Student: The target is Peptidase S51 from Actinomycetota: MLCLQGGAEFGPGCREMDAALLARAGGPVVVTALAGAPGREYRTAGDNGVRHFSSLGAADVTVAPDVREDPEAALEALRRARLLVLPGGSPARLLEALRTTPVGDLVGDLLADGGVVSGSSAGAMVLCAWTVLPERGTPSVVPGLGLVPRTLVVPHWRGSSSWLAAVGSGVPADVRVLGLPEQAGVVVDGGSVTAVGSAPTALVSEGRVLAVGDATALW

The starting minibinder is: MSESEEEKKKRREEAMAFVFQLLWDVEEMLSNLLKMRDNAREMMEEIERSGAGGVEEAREIYEEVQRRLNEMDAELLKLEARLERMLEELMAEE

Predicted complex (target, then binder):
Amino acid sequence: MLCLQGGAEFGPGCREMDAALLARAGGPVVVTALAGAPGREYRTAGDNGVRHFSSLGAADVTVAPDVREDPEAALEALRRARLLVLPGGSPARLLEALRTTPVGDLVGDLLADGGVVSGSSAGAMVLCAWTVLPERGTPSVVPGLGLVPRTLVVPHWRGSSSWLAAVGSGVPADVRVLGLPEQAGVVVDGGSVTAVGSAPTALVSEGRVLAVGDATALW
Amino acid sequence: MSESEEEKKKRREEAMAFVFQLLWDVEEMLSNLLKMRDNAREMMEEIERSGAGGVEEAREIYEEVQRRLNEMDAELLKLEARLERMLEELMAEE
């Protein structure tokens, strides 16, 4: 099961959807903030995630060692996860880390083993078939990890046309664009996309919204 | 393609990339302000539940922090709207 969230993670508006993820996972929660720079940014985002999931009743929640600093310890910790959490930050940094280390393969393996992966903002973007990388300057569409087929997400969704302009004619016609508001998102499970959290999901390609609790088929 | 047309296209693409990067930065700042407001509220609620002395002073500080965060949020939203208009203008063919 995969949860894609629009940003502002670990806040009150996330509690209901994150509690559901925790219940589904039924095991260790591991946070890896690879969208953040190594050191303080990584640690701070990780600690915020630990505080949040502990407040939800998680008995075992940890920040993984940073794979960019201690690969063996990081991979050992990440392999324990039943819920793997990817906070926001830089999508280019996160995608590079997932592609140049075994962590990207571990994400896929966890999903294939019936585990839970949750990504917010950058963490949601990079898991899709397509993403934008604002840090690279050009608002072009590039391949993501491809764990959510025929999908591109726009986080921090407030109905802004700037994201539509950025993904415009560069998005393949068979790719669904989802607008994910902060503290809201979708669960992708069993070929179904269900809106969760504090606000509806925008089905941007289709010009409508998916109300919280409603589902649609995966494209 | 003329030399002038290719140079115009490249400068437009560079300007669009710059504006797009700034929009991303502003959206992340707005998200961080939301997290800061949430954190401050949780801390104030914890102080009130504790029954400790100094709750009134803590509430005054809390309300000032919330006011300042709201002011920053409003200014960032204005900046975001300006950057969105700039991106739209750059994407227009004329």

Tutor: All structures and binding changes here are computed by a model that judges predicted interfaces, not measured.

Student: What do the binder substitutions E27Q, E42V and E84N do in the first trial?

Tutor: Originally, E27 rests against target H156, E42 grazes target P12, and E84 lies against target S162. The variant is predicted to bind far better and becomes the current lead. Q27 and V42 keep similar contacts, while N84 hydrogen-bonds to target S160 and S162. The shorter amide may suit those hydroxyls, and shedding negative charge may help, but no single substitution can be credited.

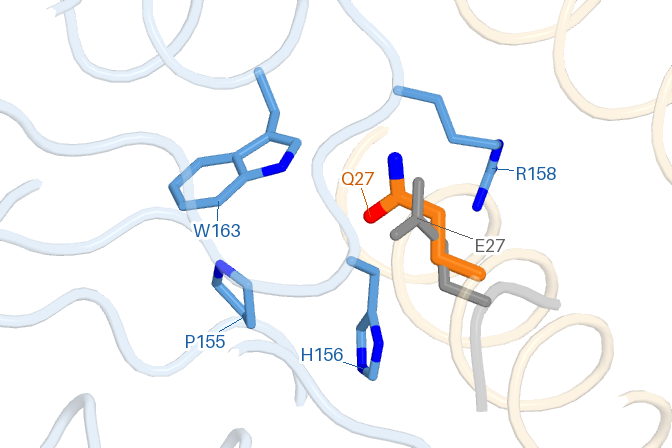
E27Q is shown near target H156, R158 and W163, with the old side chain gray, the new one orange and target residues blue. These views use one predicted model apiece and draw its polar contacts as dashes; a bond that most other predictions lack is treated as absent in the text.

Student: What about adding E28R, D38E and L77N?

Tutor: E28 hydrogen-bonds to target H156, D38 touches target G11 and P12 and bonds to target Q183, and L77 skims target R158. The trio is predicted to diminish binding, so it is dropped. R28 trades target H156 for target G89, and E38 keeps its hydrogen bond but loses target G11. Either loss could be responsible.

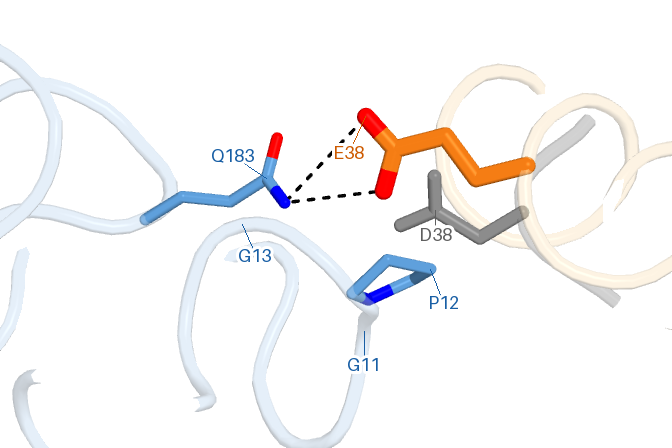
D38E is shown beside target G11, P12 and Q183.

Student: How do Q27K, E80A and E88A fare?

Tutor: Q27 lies against target H156, E80 forms a salt bridge with target R158, and E88 brushes target S162. This variant is far inferior by the score. It has no reliable placement on the target, but alanine cannot make the salt bridge, and a lysine near that arginine could add repulsion.

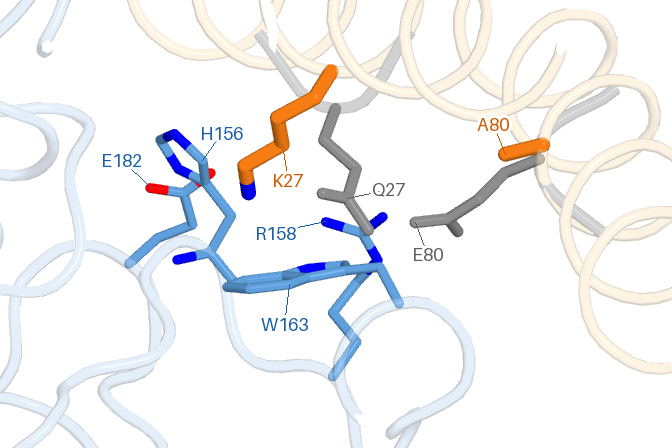
Q27K and E80A are overlaid on the current lead's pose near target H156, R158 and E182.

Student: And D38S alone?

Tutor: D38 sits against target G11 and P12 while hydrogen-bonding to target Q183. Serine is predicted to impair binding greatly. Only the contact with target P12 survives, probably because serine is too short to reach the glutamine.

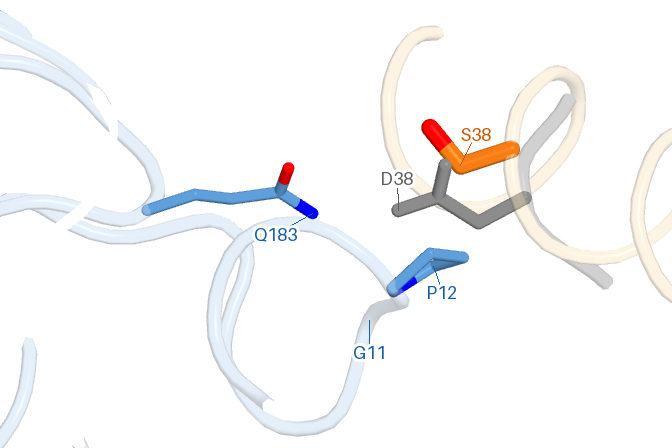
D38S appears with target G11, P12 and Q183.

Student: What happens with L87E?

Tutor: L87, on the binder's second helix, nestles against S162 and A166 of a target helix. The variant is predicted to bind far worse. Its modelled position is uncertain, but a charged carboxylate plausibly suits this snug spot beside an alanine much less than a hydrocarbon does.

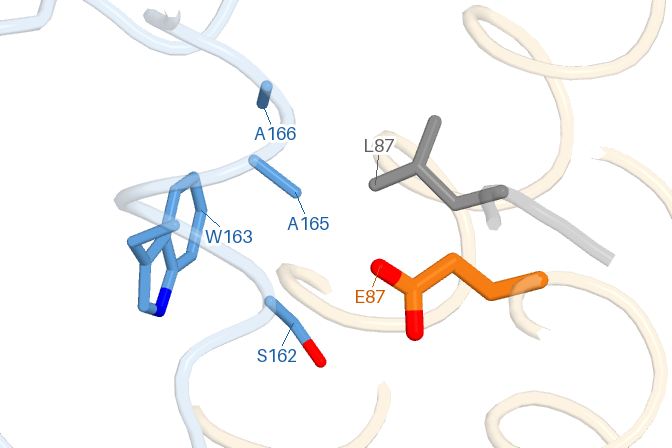
L87E is drawn with target S162, W163, A165 and A166.

Student: What comes of F20M, E28D and D38L?

Tutor: F20, on the first helix, covers target V132, P134, T138, P139 and W163, while E28 and D38 bond to target H156 and Q183. The set is predicted to diminish binding sharply. M20 retains only target P139 and W163, D28 has no stable partner, and L38 touches only target P12. Reduced nonpolar coverage and lost hydrogen bonds may both contribute.

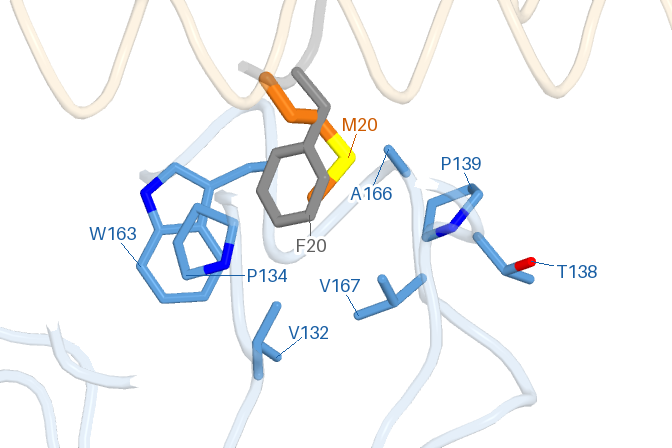
F20M is shown among target V132, P134, P139 and W163.

Student: What about F20L, W24Y and L30M?

Tutor: Next to F20's largely nonpolar patch, W24 contacts target P91, M125, P134 and P155, and L30 leans on target R158. The result is far inferior by the score. No dependable complex emerges, so I can only infer that the smaller side chains at 20 and 24 fill this proline-rich surface less well.

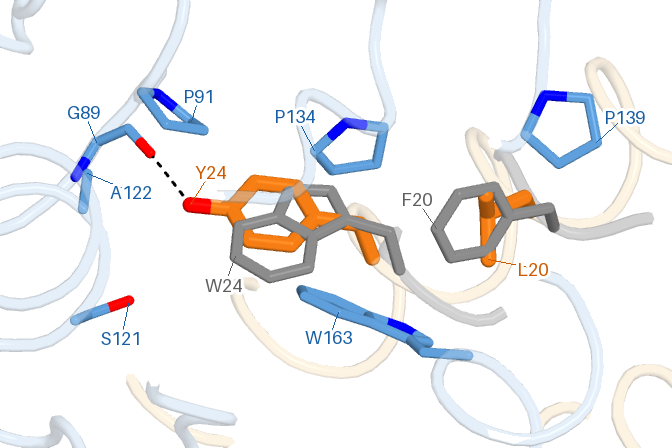
W24Y and F20L appear near target P91, P134, P139 and W163.

Student: How does the trial with Q21H, Q27H and L30A go?

Tutor: Q21, Q27 and L30 meet target E135, H156 and R158, respectively. The substitutions are predicted to impair binding severely, and the new contacts cannot be read with confidence. Alanine lacks leucine's reach, and histidine rings may fit less easily than flexible glutamines, but these effects are not separated.

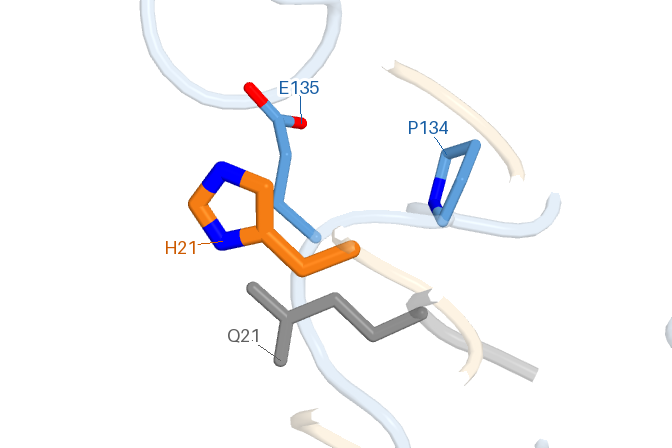
Q21H is shown beside target P134 and E135.

Student: And Q21W, L77W and M91L?

Tutor: Q21 touches target E135, L77 hardly reaches target R158, and M91 lies over target A165 and A166. This design is predicted to bind much worse. W21 adds target P134, W77 settles against target R158, and L91 keeps both alanines. However, Q27 loses target H156, and S31 and L34 lose target E182, so the bulky rings may shift the binder out of place.

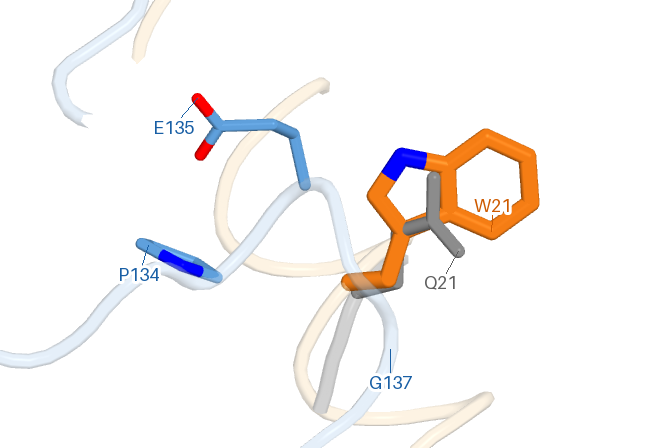
Q21W is drawn with target P134, E135 and G137.

Student: What does L34N do by itself?

Tutor: L34 fits against target loop residues A8, E182 and Q183. Asparagine is predicted to diminish binding greatly. It hydrogen-bonds to target E182 but gives up leucine's packing, and Q27 loses target H156. For this small amide, the new bond apparently does not repay the losses.

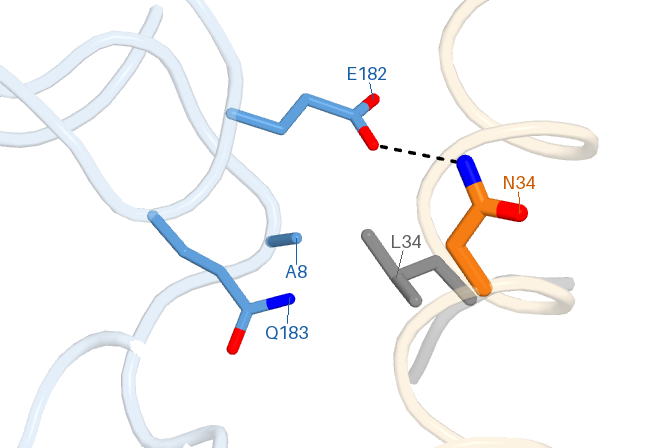
L34N appears with target A8, E182 and Q183.

Student: What about Q21M, S31M and M91V?

Tutor: Q21 meets target E135, S31 hydrogen-bonds to target E182 and the backbone of target A8, and M91 covers target A165 and A166. The variant is far inferior by the score, with no trustworthy bound arrangement. Methionine cannot replace serine's hydrogen bonds and may crowd the site, though the other substitutions could also matter.

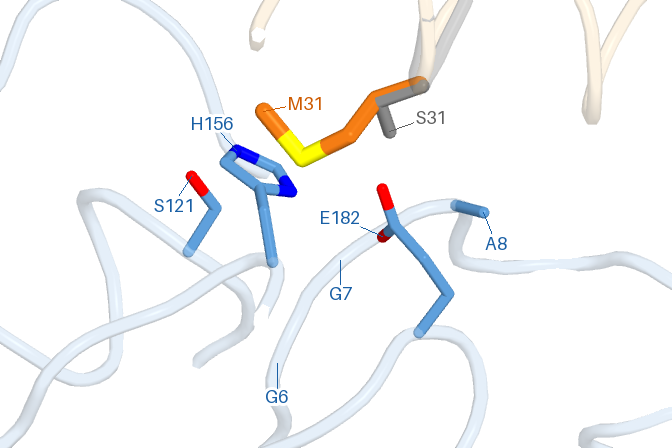
S31M is overlaid on the current lead's pose near target A8, H156 and E182.

Student: How do Q27D, R41E and V42L compare?

Tutor: Q27 rests on target H156, while R41 and V42 only graze target P12. The design is predicted to bind worse than the current lead. D27 keeps its contact and adds a salt bridge to target R158, L42 sits more fully on target P12, and E41 makes no lasting contact. These contacts do not explain the decline, though added negative charge might.

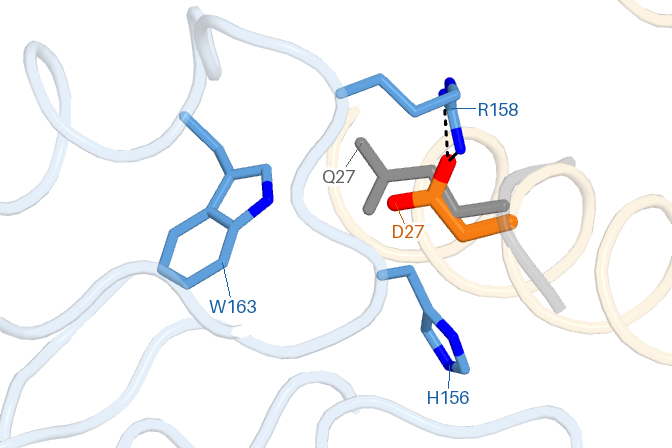
Q27D is shown near target H156, R158 and W163.

Student: What happens with L87I?

Tutor: L87 contacts target S162 and A166. Isoleucine is predicted to improve binding, and this variant becomes the current lead. I87 keeps both partners, while M16 gains target P139 and A166, and F20 also reaches that alanine. Q21 loosens from target E135 and W24 from target P155. The differently branched, still nonpolar side chain may let this end of the binder settle more closely.

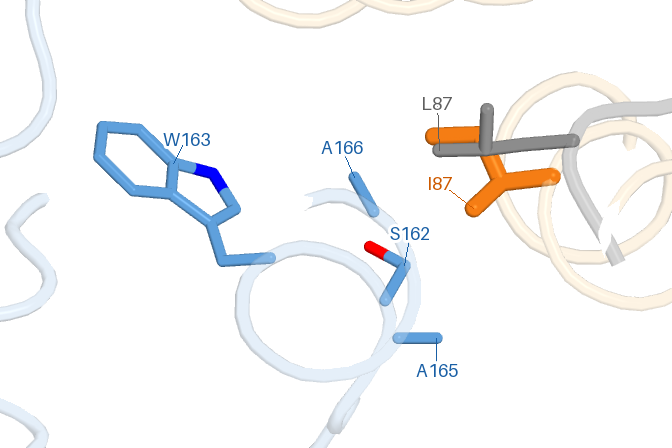
L87I is drawn with target S162, W163, A165 and A166.

Student: And Q21S on that design?

Tutor: Q21 now only brushes target P134 and E135. Predicted binding is about unchanged, so the current lead stays. S21 grazes target P134, and W24 regains target P155. The glutamine seems to contribute little here.

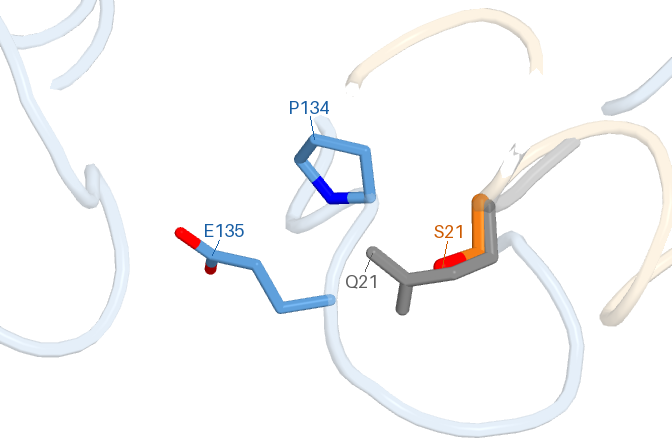
Q21S appears beside target P134 and E135.

Student: What comes of Q27G, S31N and D38N?

Tutor: Q27 touches target H156 and now hydrogen-bonds to target W163. S31 bonds to target A8 and E182, and D38 to target Q183. The combination is predicted to impair binding heavily, and its placement is unresolved. Glycine may weaken the helix while removing a side chain, and the asparagines may disturb the polar fit.

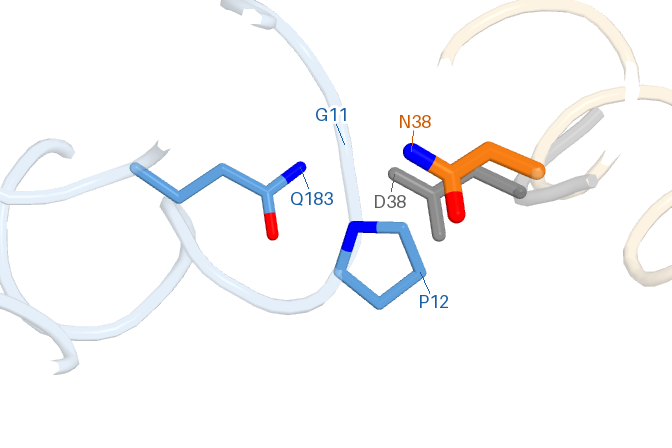
D38N is overlaid on the current lead's pose near target G11, P12 and Q183.

Student: How about E28Q, L34H and R68P?

Tutor: E28 bonds to target H156, L34 lies against target A8, E182 and Q183, and R68 has no regular target partner. The variant is roughly level by the score and is not carried forward. Q28 keeps the hydrogen bond, suggesting that the charge is dispensable, and P68 stays out of contact. H34 swaps packing for a bond to target E182, much as N34 does, so those contacts do not explain the different outcomes. Its larger ring or the accompanying substitutions may compensate.

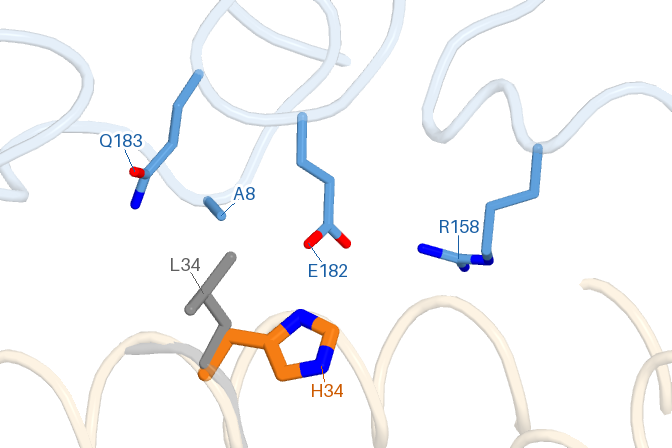
L34H is shown with target A8, E182 and Q183.

Student: What does E80M do?

Tutor: E80 pairs its charge with target R158. The variant is predicted to bind far worse. M80 scarcely reaches the arginine, and contacts shift elsewhere, with M16 losing target P139 and A166. The salt bridge probably helps hold the binder in position.

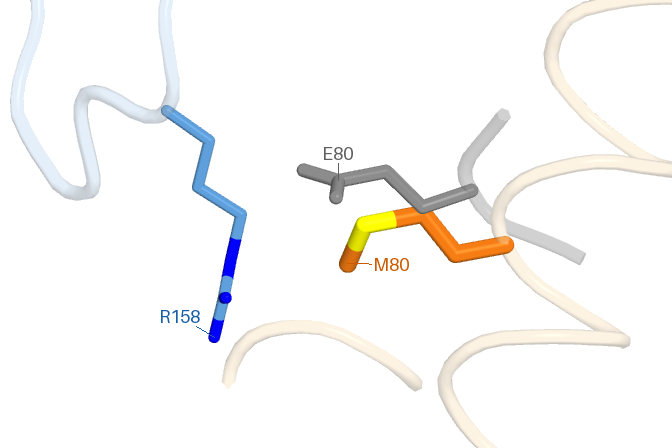
E80M is drawn beside target R158.

Student: And Q21S, D73T and M91A together?

Tutor: Q21 skims target P134 and E135, D73 has no persistent target contact, and M91 rests on target A165. The set is predicted to boost binding and becomes the current lead. The new residues have essentially the same contacts, leaving the gain unexplained. Since Q21S alone is neutral, the benefit presumably involves D73T, M91A or the combination.

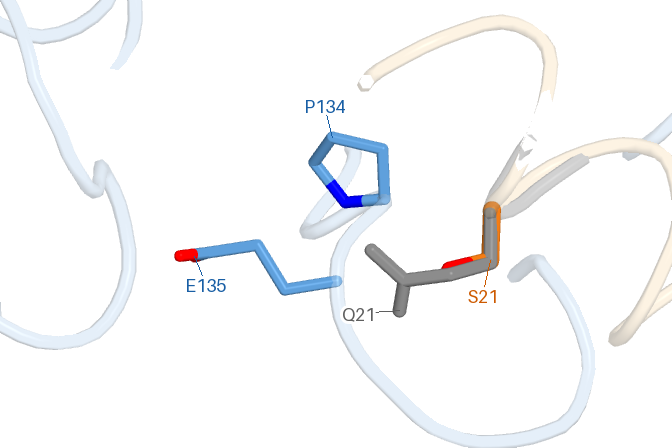
Q21S is shown next to target P134 and E135.

Student: Which design is best overall?

Tutor: That one, which is predicted to bind far better than the start and has a confidently modelled interface. It carries Q21S, E27Q, E42V, D73T, E84N, L87I and M91A: MSESEEEKKKRREEAMAFVFSLLWDVQEMLSNLLKMRDNARVMMEEIERSGAGGVEEAREIYEEVQRRLNEMTAELLKLEARLNRMIEELAAEE

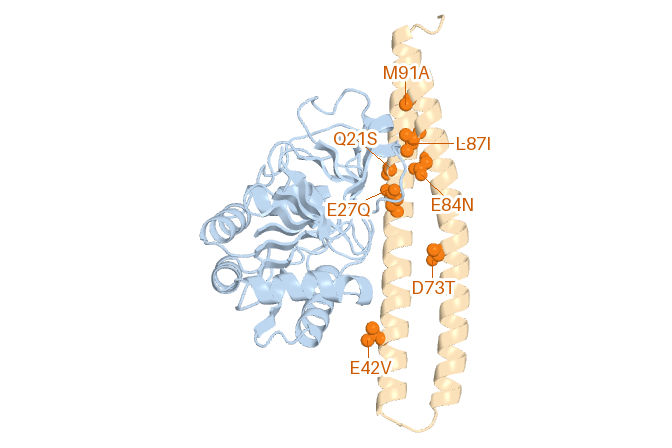
The whole final complex shows the target in pale blue and the binder in pale orange, with side chains that differ from the start as orange spheres.

Student: So what does this target want from a binder?

Tutor: Single substitutions give the clearest evidence. The predictions favor aspartate at binder position 38 for target G11, P12 and Q183, glutamate at 80 for target R158, and a nonpolar residue at 87, preferably isoleucine, for target S162 and A166. At 34 they favor leucine over asparagine, although histidine is tolerated in one combination.

Less directly, they favor the large aromatics F20 and W24 on the proline-rich surface, a small hydroxyl at 31, glutamate or glutamine at 28 to reach target H156, and neutral amides at 27 and 84. Positions 21 and 91 can be small. They disfavor a negative charge at 87, shrinking the aromatics, and breaking the polar links at 38 and 80. Added bulk or an extra salt bridge does not guarantee better predicted binding.